Designing a nanobody against a Fibrobacter winged helix-turn-helix protein

The starting design is a 126-residue nanobody with no well-defined position on its target, a winged helix-turn-helix domain-containing protein from Fibrobacter. All structures and binding outcomes here are computed, and none has been checked by experiment.

Target sequence: MKVSDFPSQIVEDVFKALKQNRKAKYSWIQDNLGVSESTVLRAINDLKKMGYINSEHSKIKGEWQLLK

Starting nanobody: QVQLQESGGGLVQAGGSLRLSCAASERTEIIRAVGWFRQGPGKEREFAAAINRIIGRTYYADSVKGRFTISRDNDKNTVYLQMNSLKPDDTAVYYCAASLRGVPDDAYELSAYNYWGQGTQVTVSS

Modelled complex:
């Protein structure tokens, strides 16, 4: 069953990956989820639009700024 | 090299349960996903279940959904396959496999897995 706050499973999985590694680079996310860079970028953008990542300051001191 | 050892196979009556274990050793930190595949008599090796080691996402073949549950214990470098409501058609050699990458869309593909165990026989009698 889809979580009500996520538009797709991959967007949810990217968010889970960021929670496990707040300093995750795109390549780390790609490798650990088995997805392309463009897929990661789209998921990050979706997370910003949804308010899960701070859209104005998405990273501070190398750490993703997760809002939820 | 990553080494995988399956255990927990055996003979069980239809409707019964078994729990398979897949213990990983050597360089286990590079493993990003673990899958279970099975090969029944006269059949090709087919996907049964997989789990992403990092985020815990699980994947199941339609034929086992609701009956099999894959789980992990990262502290023991072990993945389990709990098989309930077993049927004669579940009779197979079950193989554990490890992937160095996550496996969202290709979890069912043998080519996604880099290391394989020797297999453990599960026989379900009527």
């Amino acid at each position: 069953m889809k979580v009500s706050d996520f538009p797709s499973q991959i967007v949810e999985d990217v968010f889970k990956a960021l929670k496990q590694n707040r300093k995750a680079k795109y390549s780390w996310i790609q490798d650990n989820l088995g997805v392309s860079e463009s897929t990661v970028l789209r998921a990050i953008n979706d997370l910003k639009k949804m308010g899960y990542i701070n859209s104005e300051h998405s990273k501070i001191k190398g750490e993703w700024q997760l809002l939820k | 090299q990553v080494q995988l050892q399956e255990s927990g196979g055996g003979l069980v009556q239809a409707g019964g349960s078994l729990r398979l274990s897949c213990a990983a050793s050597e360089r286990t930190e590079i493993i990003r996903a673990v899958g279970w595949f099975r090969q029944g008599p006269g059949k090709e090796r087919e996907f049964a279940a997989a789990i992403n080691r990092i985020i815990g996402r699980t994947y199941y073949a339609d034929s086992v959904k609701g009956r099999f549950t894959i789980s992990r214990d990262n502290d023991k470098n072990t993945v389990y396959l709990q098989m309930n409501s077993l049927k004669p058609d579940d009779t197979a050699v079950y193989y554990c496999a490890a992937s160095l990458r996550g496996v969202p869309d290709d979890a069912y593909e043998l080519s996604a897995y880099n290391y394989w165990g020797q297999g453990t026989q599960v026989t379900v009698s009527s």

Residues are numbered sequentially along each chain, not by an antibody convention. Mutations are always in the nanobody, mostly in its binding loops, CDR1 to CDR3. Each mutant is built on and compared with the incumbent, the best design so far.

(1) Asn52Phe in CDR2 with Gly102Val in CDR3 is likely a setback. Both mutations add hydrophobic bulk, but neither the starting design nor the mutant settles on the target, so there are no contacts to explain the difference. The starting design remains the incumbent.

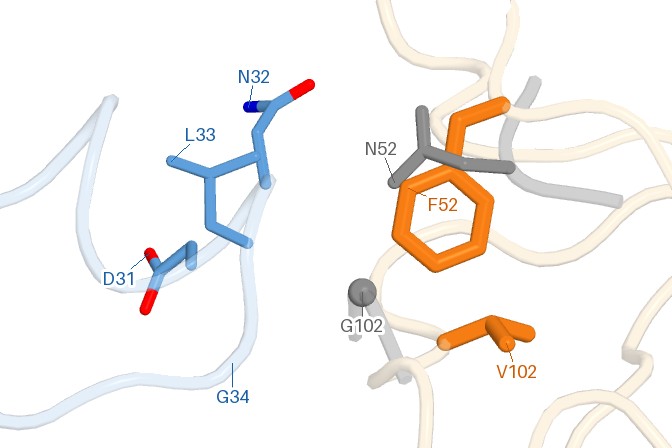
Asn52Phe and Gly102Val near target Asp31 to Gly34, with old side chains in gray, new ones in orange and target residues in blue. In every panel, a dashed line is a polar contact in that particular model; a bond that most other predictions lack is treated as absent in the text.

(2) Introducing Pro104Tyr in CDR3 is expected to raise binding greatly. A defined complex now appears. Tyr104 packs against target Ile10, Asp13 and Val35, and hydrogen bonds to Asp13 and the backbone of Ile10. Its own backbone pairs with that of target Leu33. Proline is rigid and lacks an amide hydrogen, so removing it may matter as much as adding the ring. This mutant becomes the incumbent.

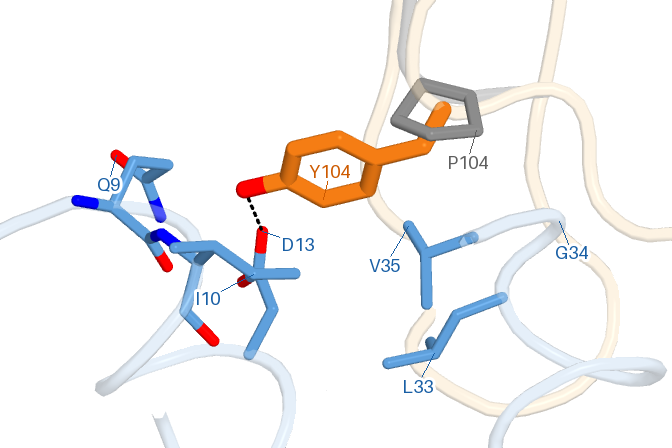
Pro104Tyr with target Gln9, Ile10, Asp13, Leu33 and Val35.

(3) Predicted binding after Ile55Asn in CDR2 and Arg101Trp in CDR3 is sharply reduced. In the incumbent, Ile55 rests on target Asp13, Lys16, Ala17 and Leu33, while Arg101 forms a salt bridge with target Asp31. The mutant has no reliable placement. Making a packing residue polar and removing a complementary charge could each be costly, and we cannot separate the two.

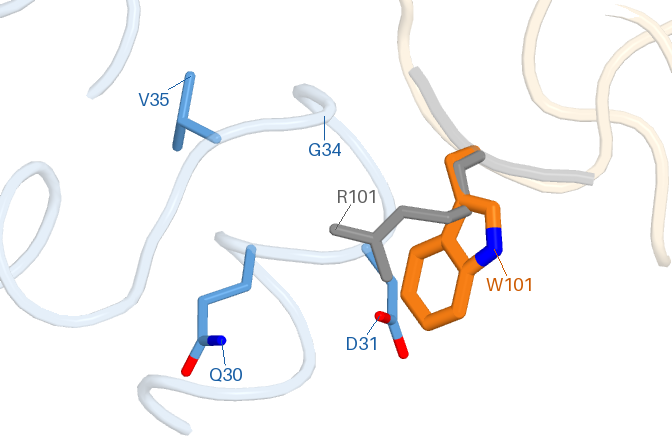
Arg101Trp laid onto the incumbent's pose, beside target Gln30, Asp31, Gly34 and Val35.

(4) The next mutant carries Ile54Leu in CDR2 and Tyr108Glu in CDR3; modelled binding is enhanced. Ile54 lies against target Gln20, Trp28 and Asn32. Leu54 keeps these partners, reaches Ala17 and adds a backbone hydrogen bond to Gln20, perhaps because leucine branches farther from the main chain. Elsewhere, the nanobody's Arg57 gains a salt bridge with target Glu12 but approaches the like-charged Lys16, and Tyr104 lets go of target Asp13. Position 108 makes no lasting contact as either residue, though an indirect effect is possible. Both mutations pass into the new incumbent.

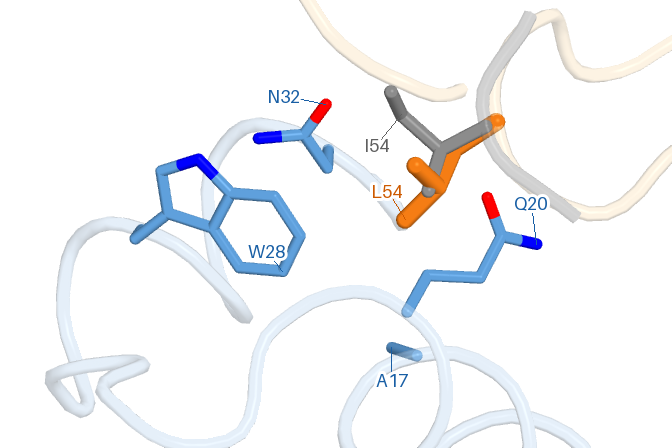
Ile54Leu with target Ala17, Gln20, Trp28 and Asn32.

(5) When Arg32Lys in CDR1, Asn52Ser, Arg101Val and Tyr104Arg are introduced into the incumbent, predicted binding declines steeply. Lys32 still touches target Asn32 but loses arginine's hydrogen bond, and Ser52 gives up asparagine's bond to the backbone of that same residue. Arg101 lies on target Gly34 in this incumbent, whereas Val101 only grazes Asp31. Arg104 stays on target Ile10 and gains a salt bridge with Asp13, but loses tyrosine's packing on Gln9 and Val35 and its bonds to the Ile10 and Leu33 backbones. The new charge pair apparently cannot offset such widespread losses.

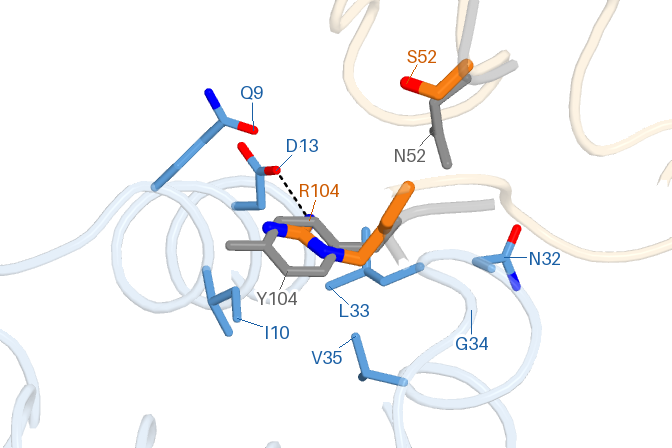
Tyr104Arg and Asn52Ser with target Ile10, Asp13, Asn32, Leu33 and Val35.

(6) The combination of Arg32His, Arg57Pro, Leu100Phe and Arg101Glu is likely a major setback. The complex is no longer well defined. In the incumbent, Arg57 of CDR2 packs against and hydrogen bonds to target Gln9 and forms salt bridges with Glu12 and Asp13, polar bonds that proline cannot supply. Glu101 would bring negative charge near target Asp31, which Leu100 merely brushes, and His32 is shorter than the arginine that reaches target Asn32. Poorer charge matching is a plausible cause, but no single mutation is isolated.

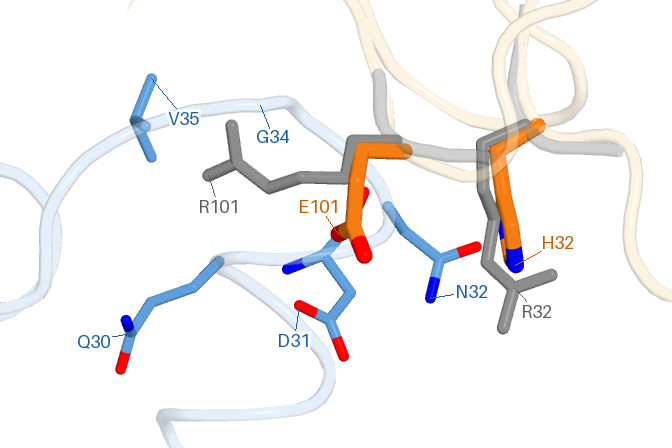
Arg101Glu and Arg32His laid onto the incumbent's pose, near target Asp31, Asn32 and Gly34.

(7) Introducing Arg32Tyr and Gly102Val is expected to lower binding greatly. The mutant finds no dependable pose. The incumbent's Gly102 makes a main-chain hydrogen bond with the backbone of target Asp31, a close approach that a branched side chain might obstruct. Tyrosine may also fit against target Asn32 less easily than flexible arginine does. Either could be responsible.

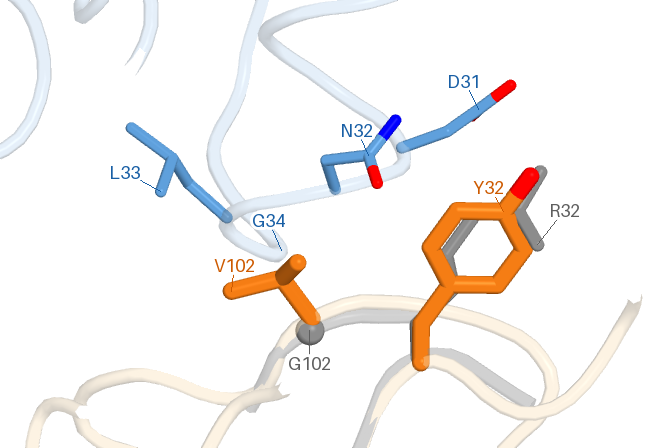
Arg32Tyr and Gly102Val laid onto the incumbent's pose, beside target Asp31 to Gly34.

(8) Predicted binding after Leu54Pro alone is strongly reduced. Leu54 covers target Ala17, Gln20, Trp28 and Asn32 and bonds to Gln20 through its backbone, while the proline mutant cannot be placed with confidence. Proline has less reach and constrains the loop, so both packing and backbone geometry probably suffer.

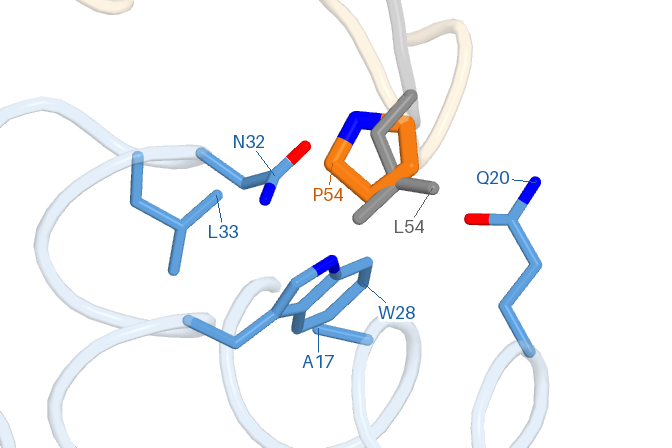
Leu54Pro with target Ala17, Gln20, Trp28 and Asn32.

(9) This mutant carries only Arg32Lys; modelled binding is essentially preserved. Lysine keeps the packing on target Asn32 without the hydrogen bond, and Tyr104 loses its bond to the backbone of target Ile10. Neither bond seems essential, which suggests that the decline in mutant 5 depends on its other mutations. The incumbent stays.

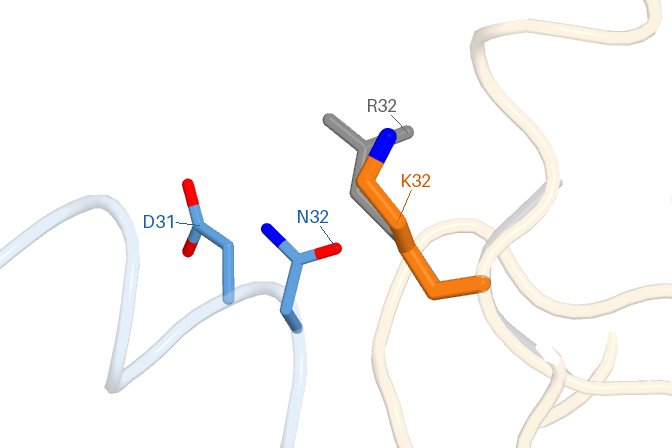
Arg32Lys with target Asp31 and Asn32.

(10) When Arg57Phe is introduced into the incumbent, predicted binding declines drastically. No convincing complex remains. Phenylalanine offers a packing surface, but it can neither hydrogen bond to target Gln9 nor pair with Glu12 and Asp13. We infer that arginine's interactions with this acidic patch far outweigh any repulsion from target Lys16, which also fits the result with proline in mutant 6.

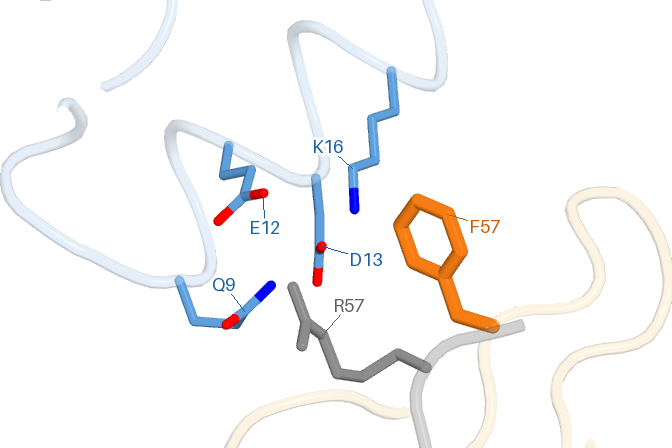
Arg57Phe with target Gln9, Glu12, Asp13 and Lys16.

(11) The set Asn52Met, Ile55Thr, Asp106Ser and Leu110Glu is likely a wash. Met52 trades asparagine's bond to the target Asn32 backbone for packing on Leu33. The smaller Thr55 loses target Leu33 but keeps Asp13 and Lys16, and Arg57 adds packing on Asp13. Methionine may be covering the surface that threonine vacates. CDR3 positions 106 and 110 have no persistent target contact before or after. The incumbent is retained.

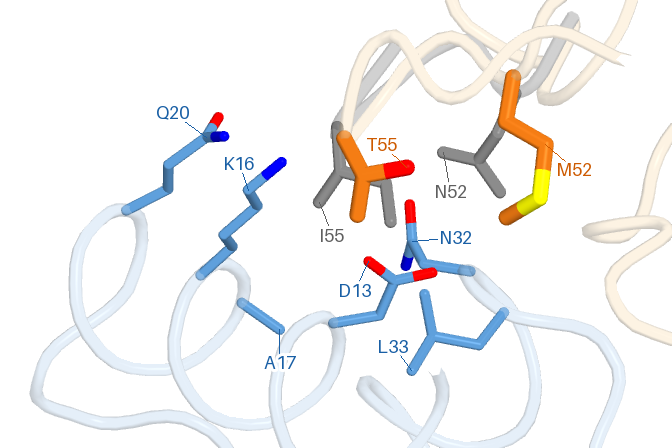
Ile55Thr and Asn52Met with target Asp13, Lys16, Asn32 and Leu33.

(12) Introducing Ile55Tyr and Gly102Leu is expected to lower binding severely. The nanobody loses its defined position. Both mutations add bulk at close contacts, where Ile55 meets target Asp13, Lys16 and Leu33 and where Gly102 meets the Asp31 backbone. Crowding is a reasonable guess, although we cannot say at which site.

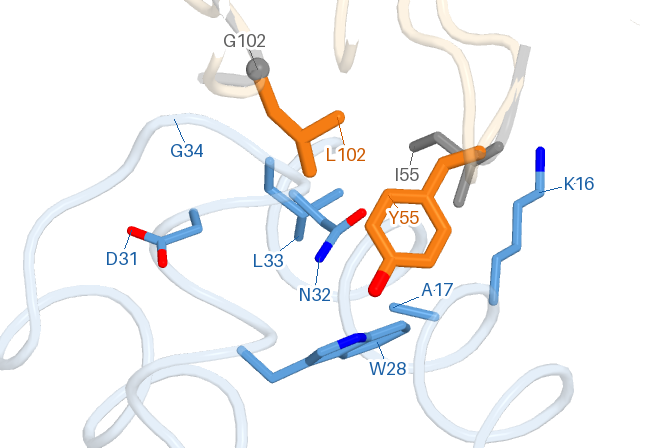
Ile55Tyr and Gly102Leu laid onto the incumbent's pose, near target Lys16, Ala17, Asp31 and Leu33.

(13) Predicted binding after Leu54Val is greatly reduced. The complex persists, but valine touches only target Gln20 and Asn32, losing Ala17, Trp28 and the backbone bond to Gln20. Arg57 also loses its salt bridge with target Glu12, while Tyr104 regains Asp13. Hydrophobicity alone seems insufficient at position 54: leucine and isoleucine reach target Trp28, and the shorter valine does not.

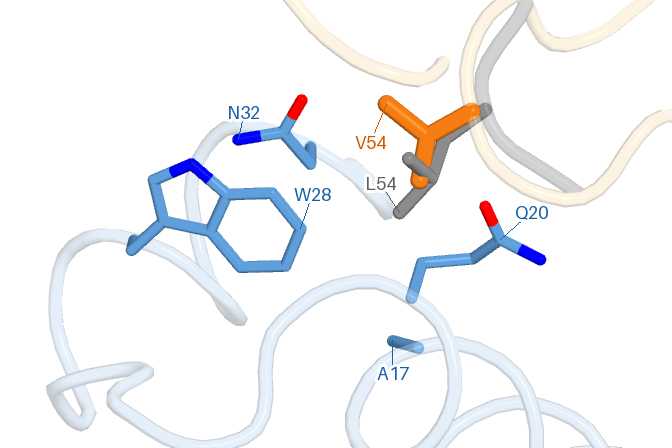
Leu54Val with target Ala17, Gln20, Trp28 and Asn32.

(14) The next mutant carries Arg32Asp, Leu100Arg, Val103Arg and Asp105Leu; modelled binding is heavily diminished. Its placement is uncertain. In the incumbent, Leu100, Val103 and Asp105 only skim the target between Asp31 and Val35, so their direct contacts explain little. Asp32 shortens the side chain facing target Asn32 and puts negative charge near Asp31, and the new residues might also reshape CDR3.

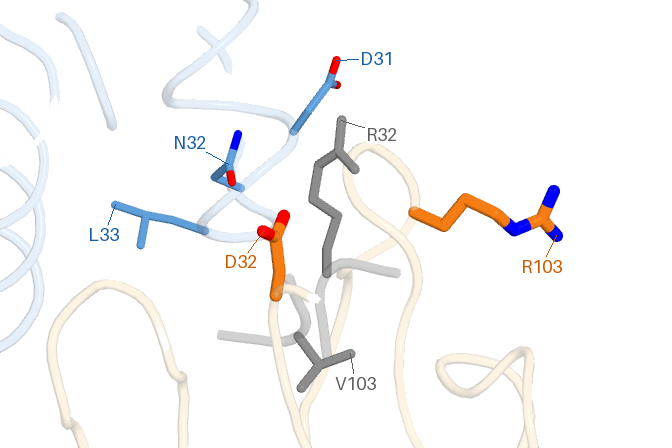
Arg32Asp and Val103Arg with target Asp31, Asn32 and Leu33.

(15) When Arg32Lys, Asn52Leu, Arg53Lys and Tyr104Thr are introduced into the incumbent, predicted binding improves. Lys32 again rests on target Asn32, and position 53 in CDR2 has no stable contact either way. Leu52 exchanges the bond to the target Asn32 backbone for packing on Leu33. Thr104 gives up target Gln9 and Ile10, but keeps Val35 and the backbone pairing with Leu33, and adds another hydrogen bond to the Leu33 backbone. The ring is therefore dispensable in this setting. A closer fit around target Leu33 may explain the gain, though neither Leu52 nor Thr104 is tested alone. All four mutations enter the new incumbent.

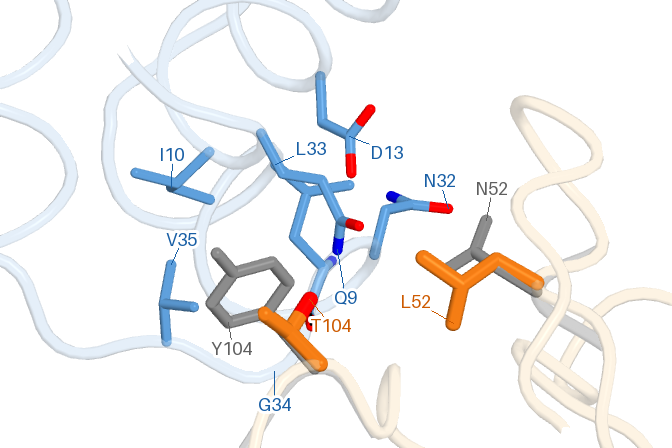
Tyr104Thr and Asn52Leu with target Ile10, Asn32, Leu33 and Val35.

(16) Val103Pro with Asp105Ser is likely a setback. Proline brushes target Leu33 much as valine does, while serine loses aspartate's faint contact with Val35. Gly102 gains backbone bonds with target Asn32 and Gly34, but Ile55 comes off Leu33. The lost packing may matter more than the added bonds, although the contacts do not settle this. The incumbent stands.

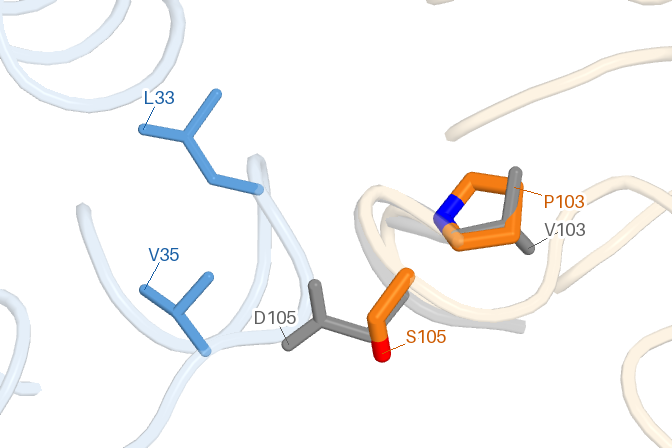
Val103Pro and Asp105Ser with target Leu33 and Val35.

The best design overall is mutant 15, which has a confidently modelled interface and is predicted to bind far better than the start. It differs from the start by Arg32Lys, Asn52Leu, Arg53Lys, Ile54Leu, Pro104Thr and Tyr108Glu.

Final nanobody: QVQLQESGGGLVQAGGSLRLSCAASERTEIIKAVGWFRQGPGKEREFAAAILKLIGRTYYADSVKGRFTISRDNDKNTVYLQMNSLKPDDTAVYYCAASLRGVTDDAEELSAYNYWGQGTQVTVSS

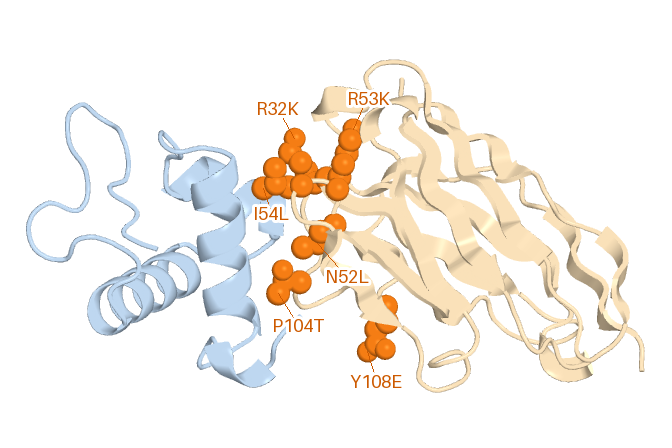
The whole final complex, with the target in pale blue, the nanobody in pale orange and side chains that differ from the start as orange spheres.

What does this target want? On its helical surface, the predictions favor packing and charge pairing from CDR2. Position 54 suits a leucine that spans target Ala17, Gln20, Trp28 and Asn32, and position 57 an arginine facing Glu12 and Asp13. Medium-sized hydrophobic residues at 52 and 55 cover target Leu33.

Along the target's helix end and the loop that follows, the predictions favor backbone pairing from CDR3: Gly102 with Asp31, and threonine or tyrosine at 104 with Leu33. Arg101 offers a salt bridge to target Asp31, and in CDR1 either lysine or arginine at 32 can lie against target Asn32.

The clearest things to avoid are proline at 104, proline or valine at 54, and an uncharged replacement such as phenylalanine at 57. Bulk at 102, asparagine or tyrosine at 55, loss of Arg101 and acidic or aromatic residues at 32 also look unfavorable, but that evidence comes only from combined mutations.